# Supplementary Note: Residue replacements in an antibody Fv against a PemK-like protein from Mucilaginibacter

## The two partners and the site

Target, PemK-like protein from Mucilaginibacter (possibly one domain of it): MNIRQRDIIEIAFYTGKKPEAHPAIVVSTDAIYEIEGFFCAILLSTKNIFPEFTYEVKPEMINSPRNQRTGYAVCHMVQQFYPEDVITRTGASLKTETFLKVIAKVQAVVFGIGE

Starting antibody Fv, heavy chain then light chain: VH: EVQLQQSGPELVKPGASVKMSCKASGYTFRNEFIHWVKQKPGQGLEWIGYIKLLYGDTKYNEKFKGKATLTSDKSSSTAYMELSSLTSEDSAVYYCARSRLMQYWGQGTLVTVSA VL: DIVMTQSPATLSVTPGDRVSLSCRASQSDIQVLHWYRQKSHESPRLLIKYTSFLLSGIPSRFSGSGSGSDFTLSINSVEPEDVGVYYCQNTHGFRYTFGSGTKLEIK

The two are predicted to dock like this:
Amino acid sequence: MNIRQRDIIEIAFYTGKKPEAHPAIVVSTDAIYEIEGFFCAILLSTKNIFPEFTYEVKPEMINSPRNQRTGYAVCHMVQQFYPEDVITRTGASLKTETFLKVIAKVQAVVFGIGE
Amino acid sequence: EVQLQQSGPELVKPGASVKMSCKASGYTFRNEFIHWVKQKPGQGLEWIGYIKLLYGDTKYNEKFKGKATLTSDKSSSTAYMELSSLTSEDSAVYYCARSRLMQYWGQGTLVTVSA
Amino acid sequence: DIVMTQSPATLSVTPGDRVSLSCRASQSDIQVLHWYRQKSHESPRLLIKYTSFLLSGIPSRFSGSGSGSDFTLSINSVEPEDVGVYYCQNTHGFRYTFGSGTKLEIK
């Protein structure tokens, strides 16, 4: 199925001794997925371990069919994933205005742009 | 629906080469993984390598370097495997499989090496 | 290279039995482990990815567990259609290693 920019999905991610389903925000463009068959995403964590590198995502910032919890977009850890890494498609997405702020945070912490 | 159609059975003499094909259809992105897997009669599965269809980049199981050569034709979405210097140890069913986790499989190509 | 050893090699069971198929790696920190089943005269089918996540259409009687070097596929009530050879697979660094296989058969 299609993976689209701003989607919130659950991916298989190694956070300890075994893979777990973990929420993530798709940051890559749809064109990357259509050509390469992978996408890039950042994690949504419930723990704010590195506050200098995170963006707080509140429930009102999410278009969701279900209630959402506050999370922290881990903006310094952009990772590549394949569709087989997706465990759950939640139907949720980050609202566009929030997504742009998340991307600005990625630009600042990864590339030093806009500081 | 994704489908993989493999070429028909081959009866070949020792010392010869054989080239088989795997045509992929129904997938949504261009640079897909096509894996090749060997299964000798009554035995287990052995990964040979993969090719990615758009750019033709490959990775081989070290055991099969020099034995198997993987190529592709991106215009026809077809992967090829050539086996060289055939011996009776090469008699097997050869499967192609699509996606990073080999979720979709072809029907197999039987290769029989006989004097 | 990683060697994936499955035990038992053959398991004969009665329908309704709870069964466990073992997969042991030669290395102790395996992070990526999947399970396939191959029925007689058929291509393999992916059942479980990332140790414990069932693919769509796989019955809930199947489950997977384990970590480190020891992994298990369990069937809580075997059905006749579950016969076949089960393979574990490691996919570390885009290197793919199948286990030795366990044949599940009905008595």

PemK-family proteins are best known as the toxin halves of bacterial toxin-antitoxin systems. Structures and outcomes in this note were all computed, none measured: a calculation decided whether each change was expected to help binding, harm it or leave it as it was. Residues are numbered sequentially along each chain, not by an antibody scheme.

The modelled site was made of three neighbouring surfaces on the target. One was the segment from Tyr33 to Phe38, which includes the acidic residues Glu34 and Glu36. The second ran from Tyr82 to Ile87 and carried the acidic pair Glu84 and Asp85. The third was a more apolar patch with Ala12, Tyr14, Pro19 and Ala21, flanked by Lys17 and Lys18.

In the starting design, heavy-chain CDR-H1 lay along the first surface. Phe29 packed against Tyr33, Gly37 and Pro83, while Arg30 and Asn31 paired backbone to backbone with Ile35. Asn31 and Tyr55, the latter in CDR-H2, also hydrogen-bonded to Glu36. Heavy-chain Phe33 and Arg100 and light-chain Phe94 gathered around target Tyr82. Arg100 also formed a salt bridge with Asp85, and Ser99 bonded to Glu84. From the light chain, Lys49 bonded to the backbone of Glu84 and Val86, and Tyr50 and Phe53 covered the apolar patch.

## Tyr82 and its surroundings

The first step combined four replacements, heavy-chain Y55S and R100F with light-chain Y50K and F94V. The combination was far inferior by the score, and the starting design remained the current lead. Before the change, Tyr55 bonded to Glu36, Arg100 bridged to Asp85 and packed on Tyr82, Tyr50 packed on Ala12, Pro19 and Asp85, and Phe94 packed on Tyr82. The variant settled into no reliable modelled pose, so its new contacts could not be read. Three aromatic side chains and one positive charge left the interface together, which may be why it failed to hold, but the step cannot say which loss mattered most.

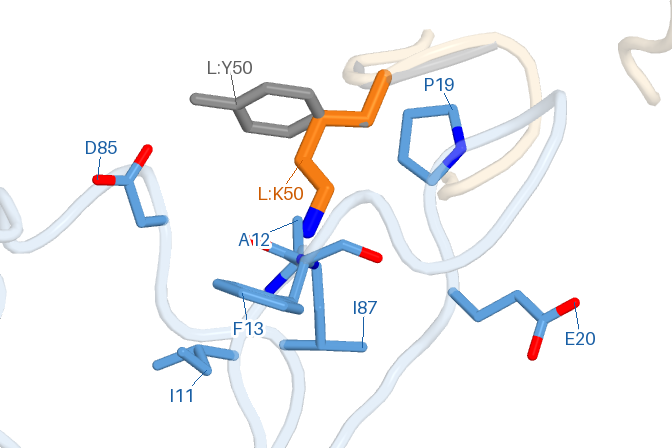
Light-chain Y50K laid onto the earlier design's pose, with the old side chain in gray, the new one in orange and target residues including Ala12, Pro19 and Asp85 in blue. Here and below, any dashes link polar atoms that lie close in one sampled model; the discussion ignores those that don't recur across predictions.

The next step made one replacement, light-chain F94I in CDR-L3. By the model, it was about as likely to bind as the current lead, which was kept. Phe94 had packed on target Tyr82, and Ile94 made no lasting contact with the target. Elsewhere, heavy-chain Tyr55 lost its hydrogen bond to Glu36 and light-chain Phe53 lost its packing on Ala21, while heavy-chain Asn31 began to pack on Glu36. Perhaps the other residues around Tyr82 made up for the missing ring in this setting.

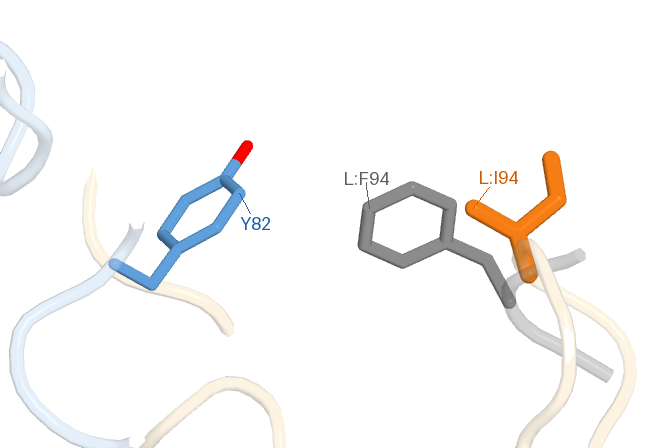
Light-chain F94I beside target Tyr82.

Heavy-chain F33D followed, in CDR-H1. This replacement was far less likely to bind, by the model, and was not carried forward. Phe33 had packed on Tyr82; Asp33 made no steady contact there. The disturbance reached its neighbours too: Phe29 no longer packed on Pro83, Arg30 lost its backbone pairing with Ile35, and Asn31 lost its bond to Glu36, although Arg100 gained packing on Glu84. A likely reason is that a small, negatively charged side chain cannot replace an aromatic ring against a tyrosine, least of all near Glu84 and Asp85.

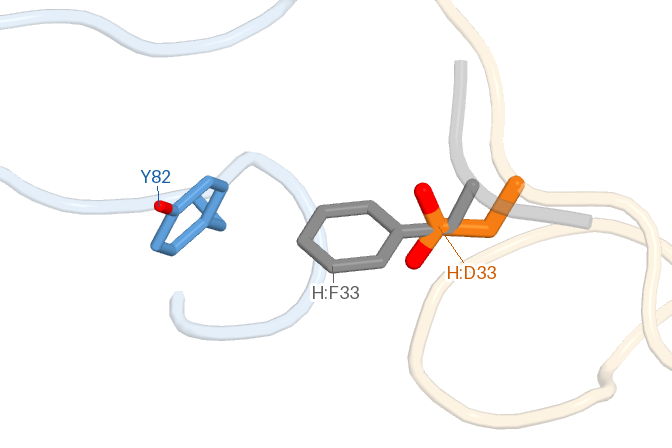
Heavy-chain F33D beside target Tyr82.

## The apolar patch under CDR-L2

Light-chain F53M was tried next, still on the starting design. It was inferior by the score, and Phe53 stayed. The phenylalanine had packed on Pro19, Glu20, Ala21 and Ile87. Methionine kept Pro19 and Ile87 and reached Ala12, but lost Glu20 and Ala21. Away from the replacement, heavy-chain Leu101 gained a backbone hydrogen bond to Glu84, while Tyr55 lost its bond to Glu36. The inference is that a flexible, apolar chain covered this patch less well than a broad aromatic ring.

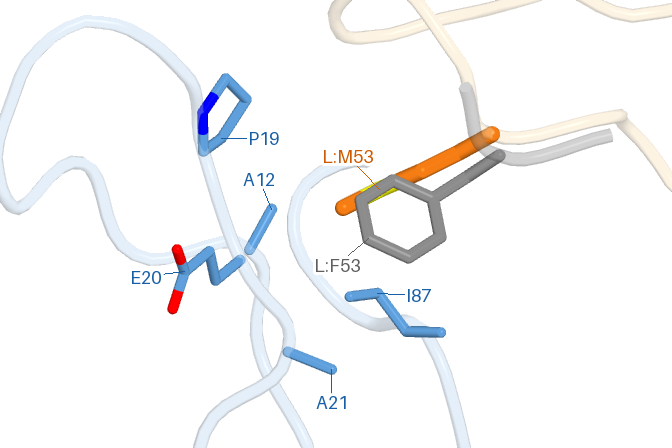
Light-chain F53M over target residues Ala12, Pro19, Ala21 and Ile87.

At the neighbouring position, light-chain Y50R was less likely to bind, by the model, and the current lead was again unchanged. Tyr50 had combined packing on Ala12, Pro19 and Asp85 with a hydrogen bond to Asp85. Arg50 replaced all of this with a salt bridge to Asp85. Nearby Phe53 also lost its packing on Glu20 and Ala21, while heavy-chain Asn31 gained packing on Glu36. The new charge pairing suited Asp85, but it probably did not repay the lost apolar contact with Ala12 and Pro19.

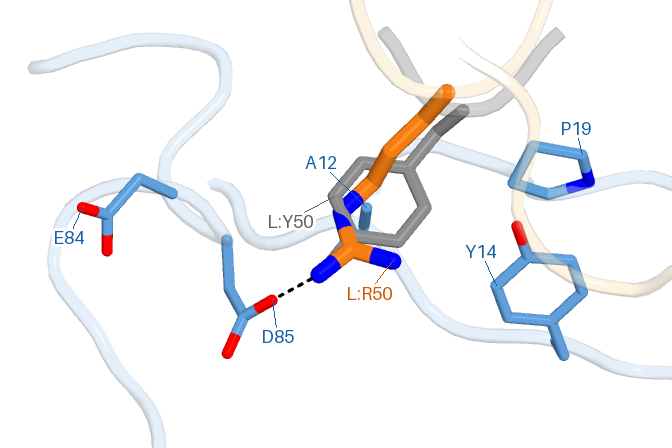
Light-chain Y50R near target residues Ala12, Pro19 and Asp85.

## The acidic pair and the segment beside it

Heavy-chain R100K, in CDR-H3, exchanged one positively charged side chain for another. It was superior by the score and became the current lead, so Lys100 was carried into the steps that followed. Both residues packed on Tyr82, made a backbone hydrogen bond to Glu84 and formed a salt bridge with Asp85. The visible differences lay next door: Leu101 gained a backbone hydrogen bond to Glu84, and Asn31 gained packing on Glu36. Because the contacts at position 100 were the same, they do not explain the gain.

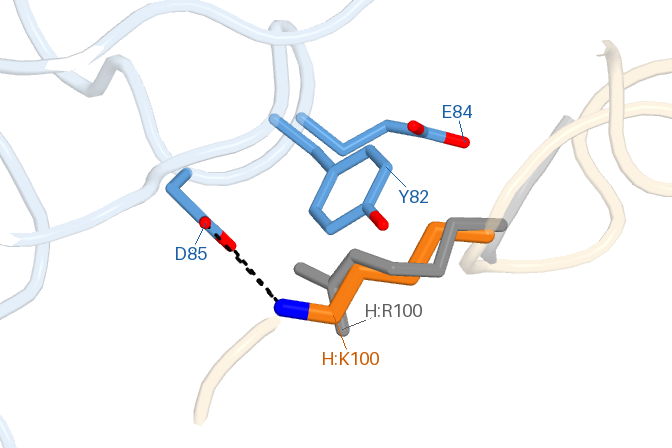
Heavy-chain R100K near target residues Tyr82, Glu84 and Asp85.

With Lys100 in place, heavy-chain N31S was modelled in CDR-H1. It came out level by the score, so Asn31 was retained. Asn31 had paired through its backbone with Ile35, and had bonded to and packed on Glu36. Ser31 moved the backbone pairing to Glu36, kept a hydrogen bond to that residue and packed on Phe38. Around it, Tyr27 gained a bond to the backbone of Glu34, and Arg30 packed on Ile35 and Glu36. In exchange, Phe29 lost Tyr33 and Pro83, and light-chain Tyr50 lost its packing on Asp85. Both side chains are small and polar, which fits a rearrangement with little net effect.

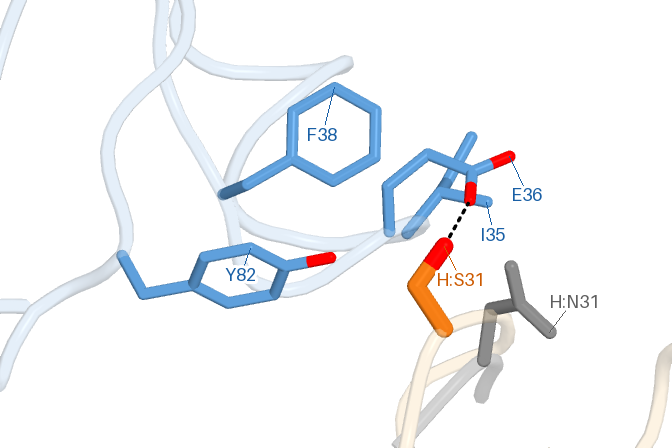
Heavy-chain N31S along target residues Ile35, Glu36 and Phe38.

## Across both chains

Light-chain F94I was then examined again, this time with heavy-chain Lys100 present. In this setting it was inferior by the score, and Phe94 remained. As before, the phenylalanine packed on Tyr82 and the isoleucine made no lasting contact. The loss of aromatic packing is a plausible cause, though the earlier level result shows that its cost depended on the rest of the design.

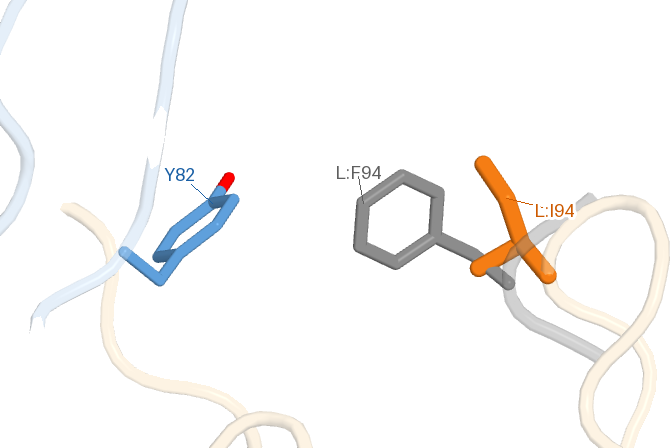
Light-chain F94I beside target Tyr82, in the design carrying heavy-chain Lys100.

A step of four replacements joined heavy-chain R30Y and Y55K to light-chain Y50N and F53Y. It was far less likely to bind, by the model, and none of the four was carried forward. In the current lead, Arg30 paired through its backbone with Ile35, Tyr55 bonded to Glu36, Tyr50 packed on the apolar patch and bonded to Asp85, and Phe53 packed on Ile87. The variant had no trustworthy modelled pose, so what replaced those contacts is unknown. Changing four contact residues at once may simply have been too much, and no single replacement can be blamed.

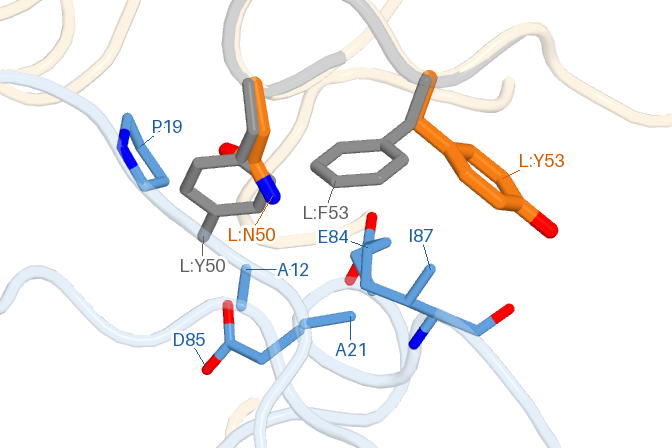
Light-chain Y50N and F53Y laid onto the earlier design's pose, near target residues Pro19, Ala21, Asp85 and Ile87.

The following step returned heavy-chain position 100 to arginine, as K100R, together with heavy-chain T28I and light-chain L55E and T91S. The set was inferior by the score, and Lys100 stayed in the current lead. Arg100 reproduced the lysine's packing on Tyr82, backbone bond to Glu84 and salt bridge with Asp85. Positions 28, 55 and 91 made no steady target contact before or after, and Arg30 even gained packing on Ile35. The contacts therefore leave the result unexplained, and the share of each replacement is unknown.

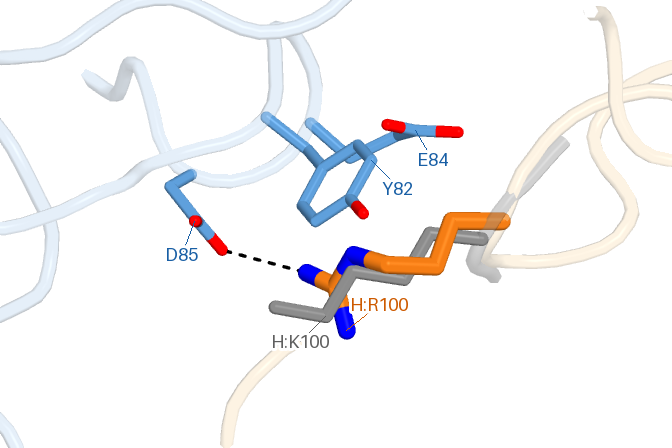
Heavy-chain K100R near target residues Tyr82, Glu84 and Asp85.

Light-chain D29W, in CDR-L1, was superior by the score. It became the current lead, adding Trp29 to Lys100. Neither Asp29 nor Trp29 made a steady contact with the target, and the one recorded gain was in the other chain, where Arg30 packed on Ile35. This does not show how the tryptophan helped, so the improvement is best taken as a prediction without a clear structural cause.

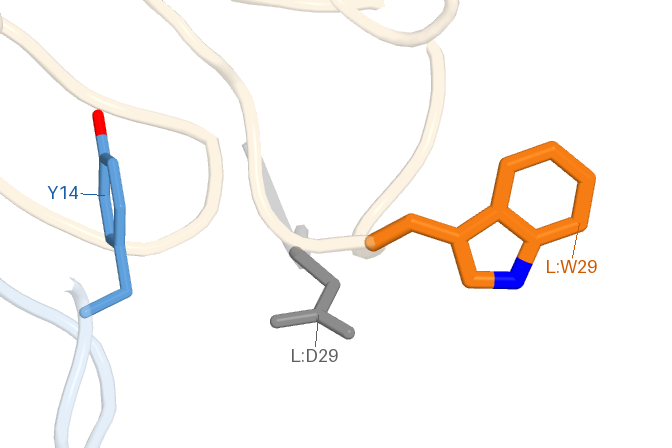
Light-chain D29W, with target Tyr14 nearby.

## Around target Glu36

Heavy-chain N31S was revisited with Trp29 present. Once more the model found it neither more nor less likely to bind, and Asn31 stayed. The exchange repeated the earlier pattern: backbone pairing passed from Ile35 to Glu36, the hydrogen bond to Glu36 persisted, and packing moved from Glu36 to Phe38. One set of modest contacts seems to have replaced another of similar worth.

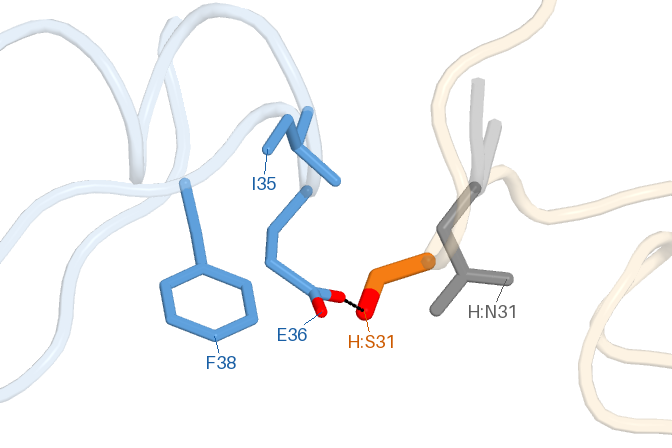
Heavy-chain N31S along target residues Ile35, Glu36 and Phe38, in the design carrying light-chain Trp29.

Heavy-chain Y55Q tested the CDR-H2 side of the same glutamate. The replacement was less likely to bind, by the model, and Tyr55 was kept. The tyrosine had both bonded to and packed on Glu36; Gln55 had no steady contact with the target. Arg30 also lost its packing on Ile35, while light-chain Ser28 gained a backbone bond to Lys17. Glutamine is polar but has no aromatic ring, so polarity alone was apparently not enough here.

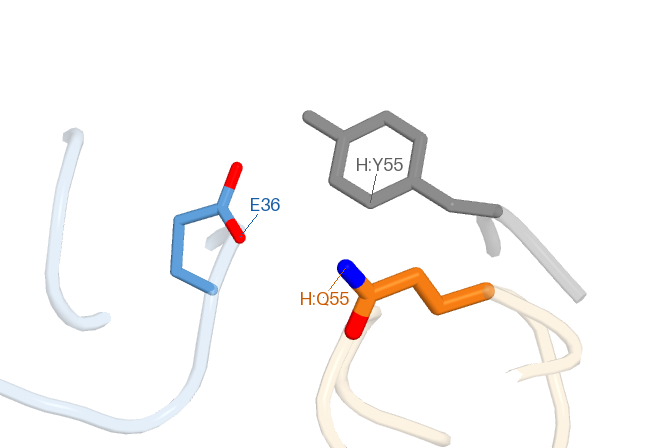
Heavy-chain Y55Q beside target Glu36.

## CDR-H3 and the ends of the site

Heavy-chain L101K placed a second lysine beside Lys100. It was far inferior by the score, and Leu101 was retained. Lys101 kept the backbone bond to Glu84 and the packing there, and added a salt bridge with Asp85. However, Lys100 lost its own salt bridge with Asp85, and Gln103 lost both its hydrogen bond to Glu84 and its packing on it. The new charge seems to have competed for a partner already in use.

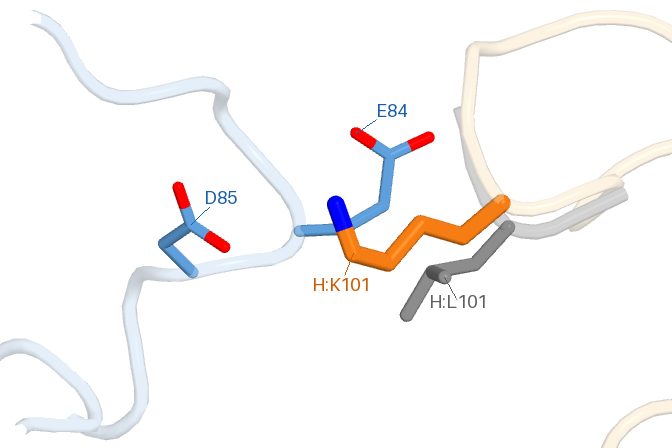
Heavy-chain L101K near target residues Glu84 and Asp85.

Another step combined heavy-chain F29Y, N31S and L54Y with light-chain Q31I. Together they were superior by the score, and all four entered the current lead. Phe29 had packed on Tyr33, Glu34, Gly37 and Pro83; Tyr29 packed on Glu34, Glu36 and Gly37. Ser31 made the same shift towards Glu36 and Phe38 as before. Leu54 had only grazed Ile35, and Tyr54 made no steady contact, while light-chain position 31 touched Tyr14 only lightly with either residue. Elsewhere, heavy-chain Lys52 gained a hydrogen bond to Tyr82 and light-chain Ser28 a backbone bond to Lys17, while light-chain Ser67 lost its packing on Lys17. N31S had been level twice by itself, so the gain probably needed at least one of its companions, but which one remains open.

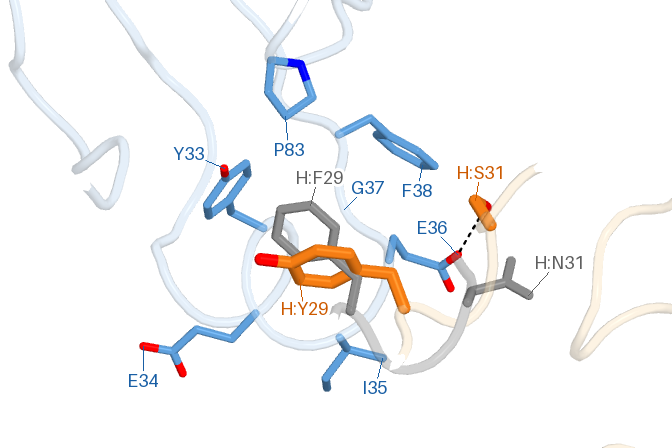
Heavy-chain F29Y and N31S along target residues Tyr33, Glu34, Glu36, Gly37 and Phe38.

Heavy-chain D57N, in CDR-H2, was level by the score, and Asp57 was kept. Neither residue made a steady contact with the target, which fits the lack of effect.

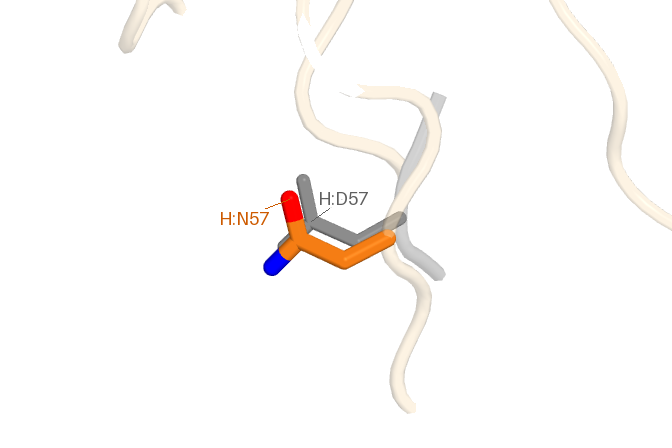
Heavy-chain D57N, with no target residue close enough to be drawn.

The overall best was therefore the design carrying heavy-chain F29Y, N31S, L54Y and R100K with light-chain D29W and Q31I. It was far superior to the starting design by the score, and its interface was modelled with confidence.

Best design, heavy chain then light chain: VH: EVQLQQSGPELVKPGASVKMSCKASGYTYRSEFIHWVKQKPGQGLEWIGYIKLYYGDTKYNEKFKGKATLTSDKSSSTAYMELSSLTSEDSAVYYCARSKLMQYWGQGTLVTVSA VL: DIVMTQSPATLSVTPGDRVSLSCRASQSWIIVLHWYRQKSHESPRLLIKYTSFLLSGIPSRFSGSGSGSDFTLSINSVEPEDVGVYYCQNTHGFRYTFGSGTKLEIK

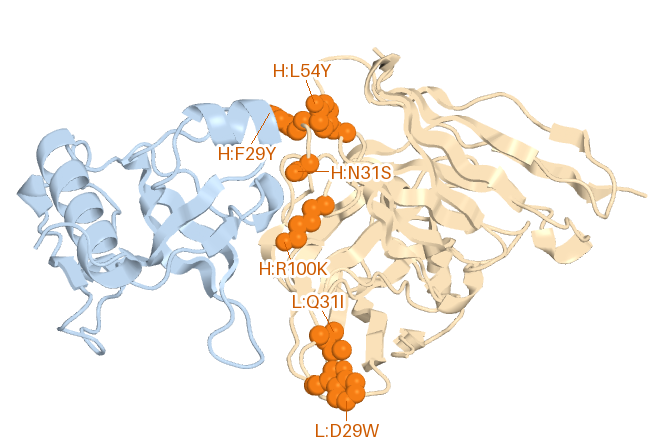
The whole final complex, with the target in pale blue, the binder in pale orange and the side chains that differ from the start as orange spheres.

## What this target wants from a binder

The predictions favored aromatic side chains around target Tyr82. Heavy-chain position 33 called for phenylalanine and did not accept aspartate. Light-chain position 94 also favored phenylalanine, though less firmly, since isoleucine was level in one setting and inferior in another.

Facing Glu84 and Asp85, heavy-chain position 100 suited a positive charge. Lysine was preferred to arginine when exchanged alone, for reasons the contacts do not show. More charge was not better: lysine at heavy-chain position 101 was strongly disfavored, and leucine served there.

Over the apolar patch, light-chain position 50 favored tyrosine, which could pack on Ala12 and Pro19 and still bond to Asp85; arginine kept only the link to Asp85. Light-chain position 53 favored phenylalanine over methionine. Lysine or asparagine at 50 and tyrosine at 53 appeared only in failed combinations, so their separate effects are unknown.

Along the 33 to 38 segment, heavy-chain position 55 wanted tyrosine beside Glu36, and glutamine was a poor substitute. Position 31 accepted asparagine or serine. Tyrosine at position 29 belonged to a favorable combination, but was never tested alone.

Not every useful change touched the target. Tryptophan at light-chain position 29 was favored without a visible contact, whereas asparagine at heavy-chain position 57 changed nothing. Overall, the predictions favor keeping the aromatic contacts, placing one well-paired positive charge against the acidic pair, and avoiding replacement of several contact residues at once.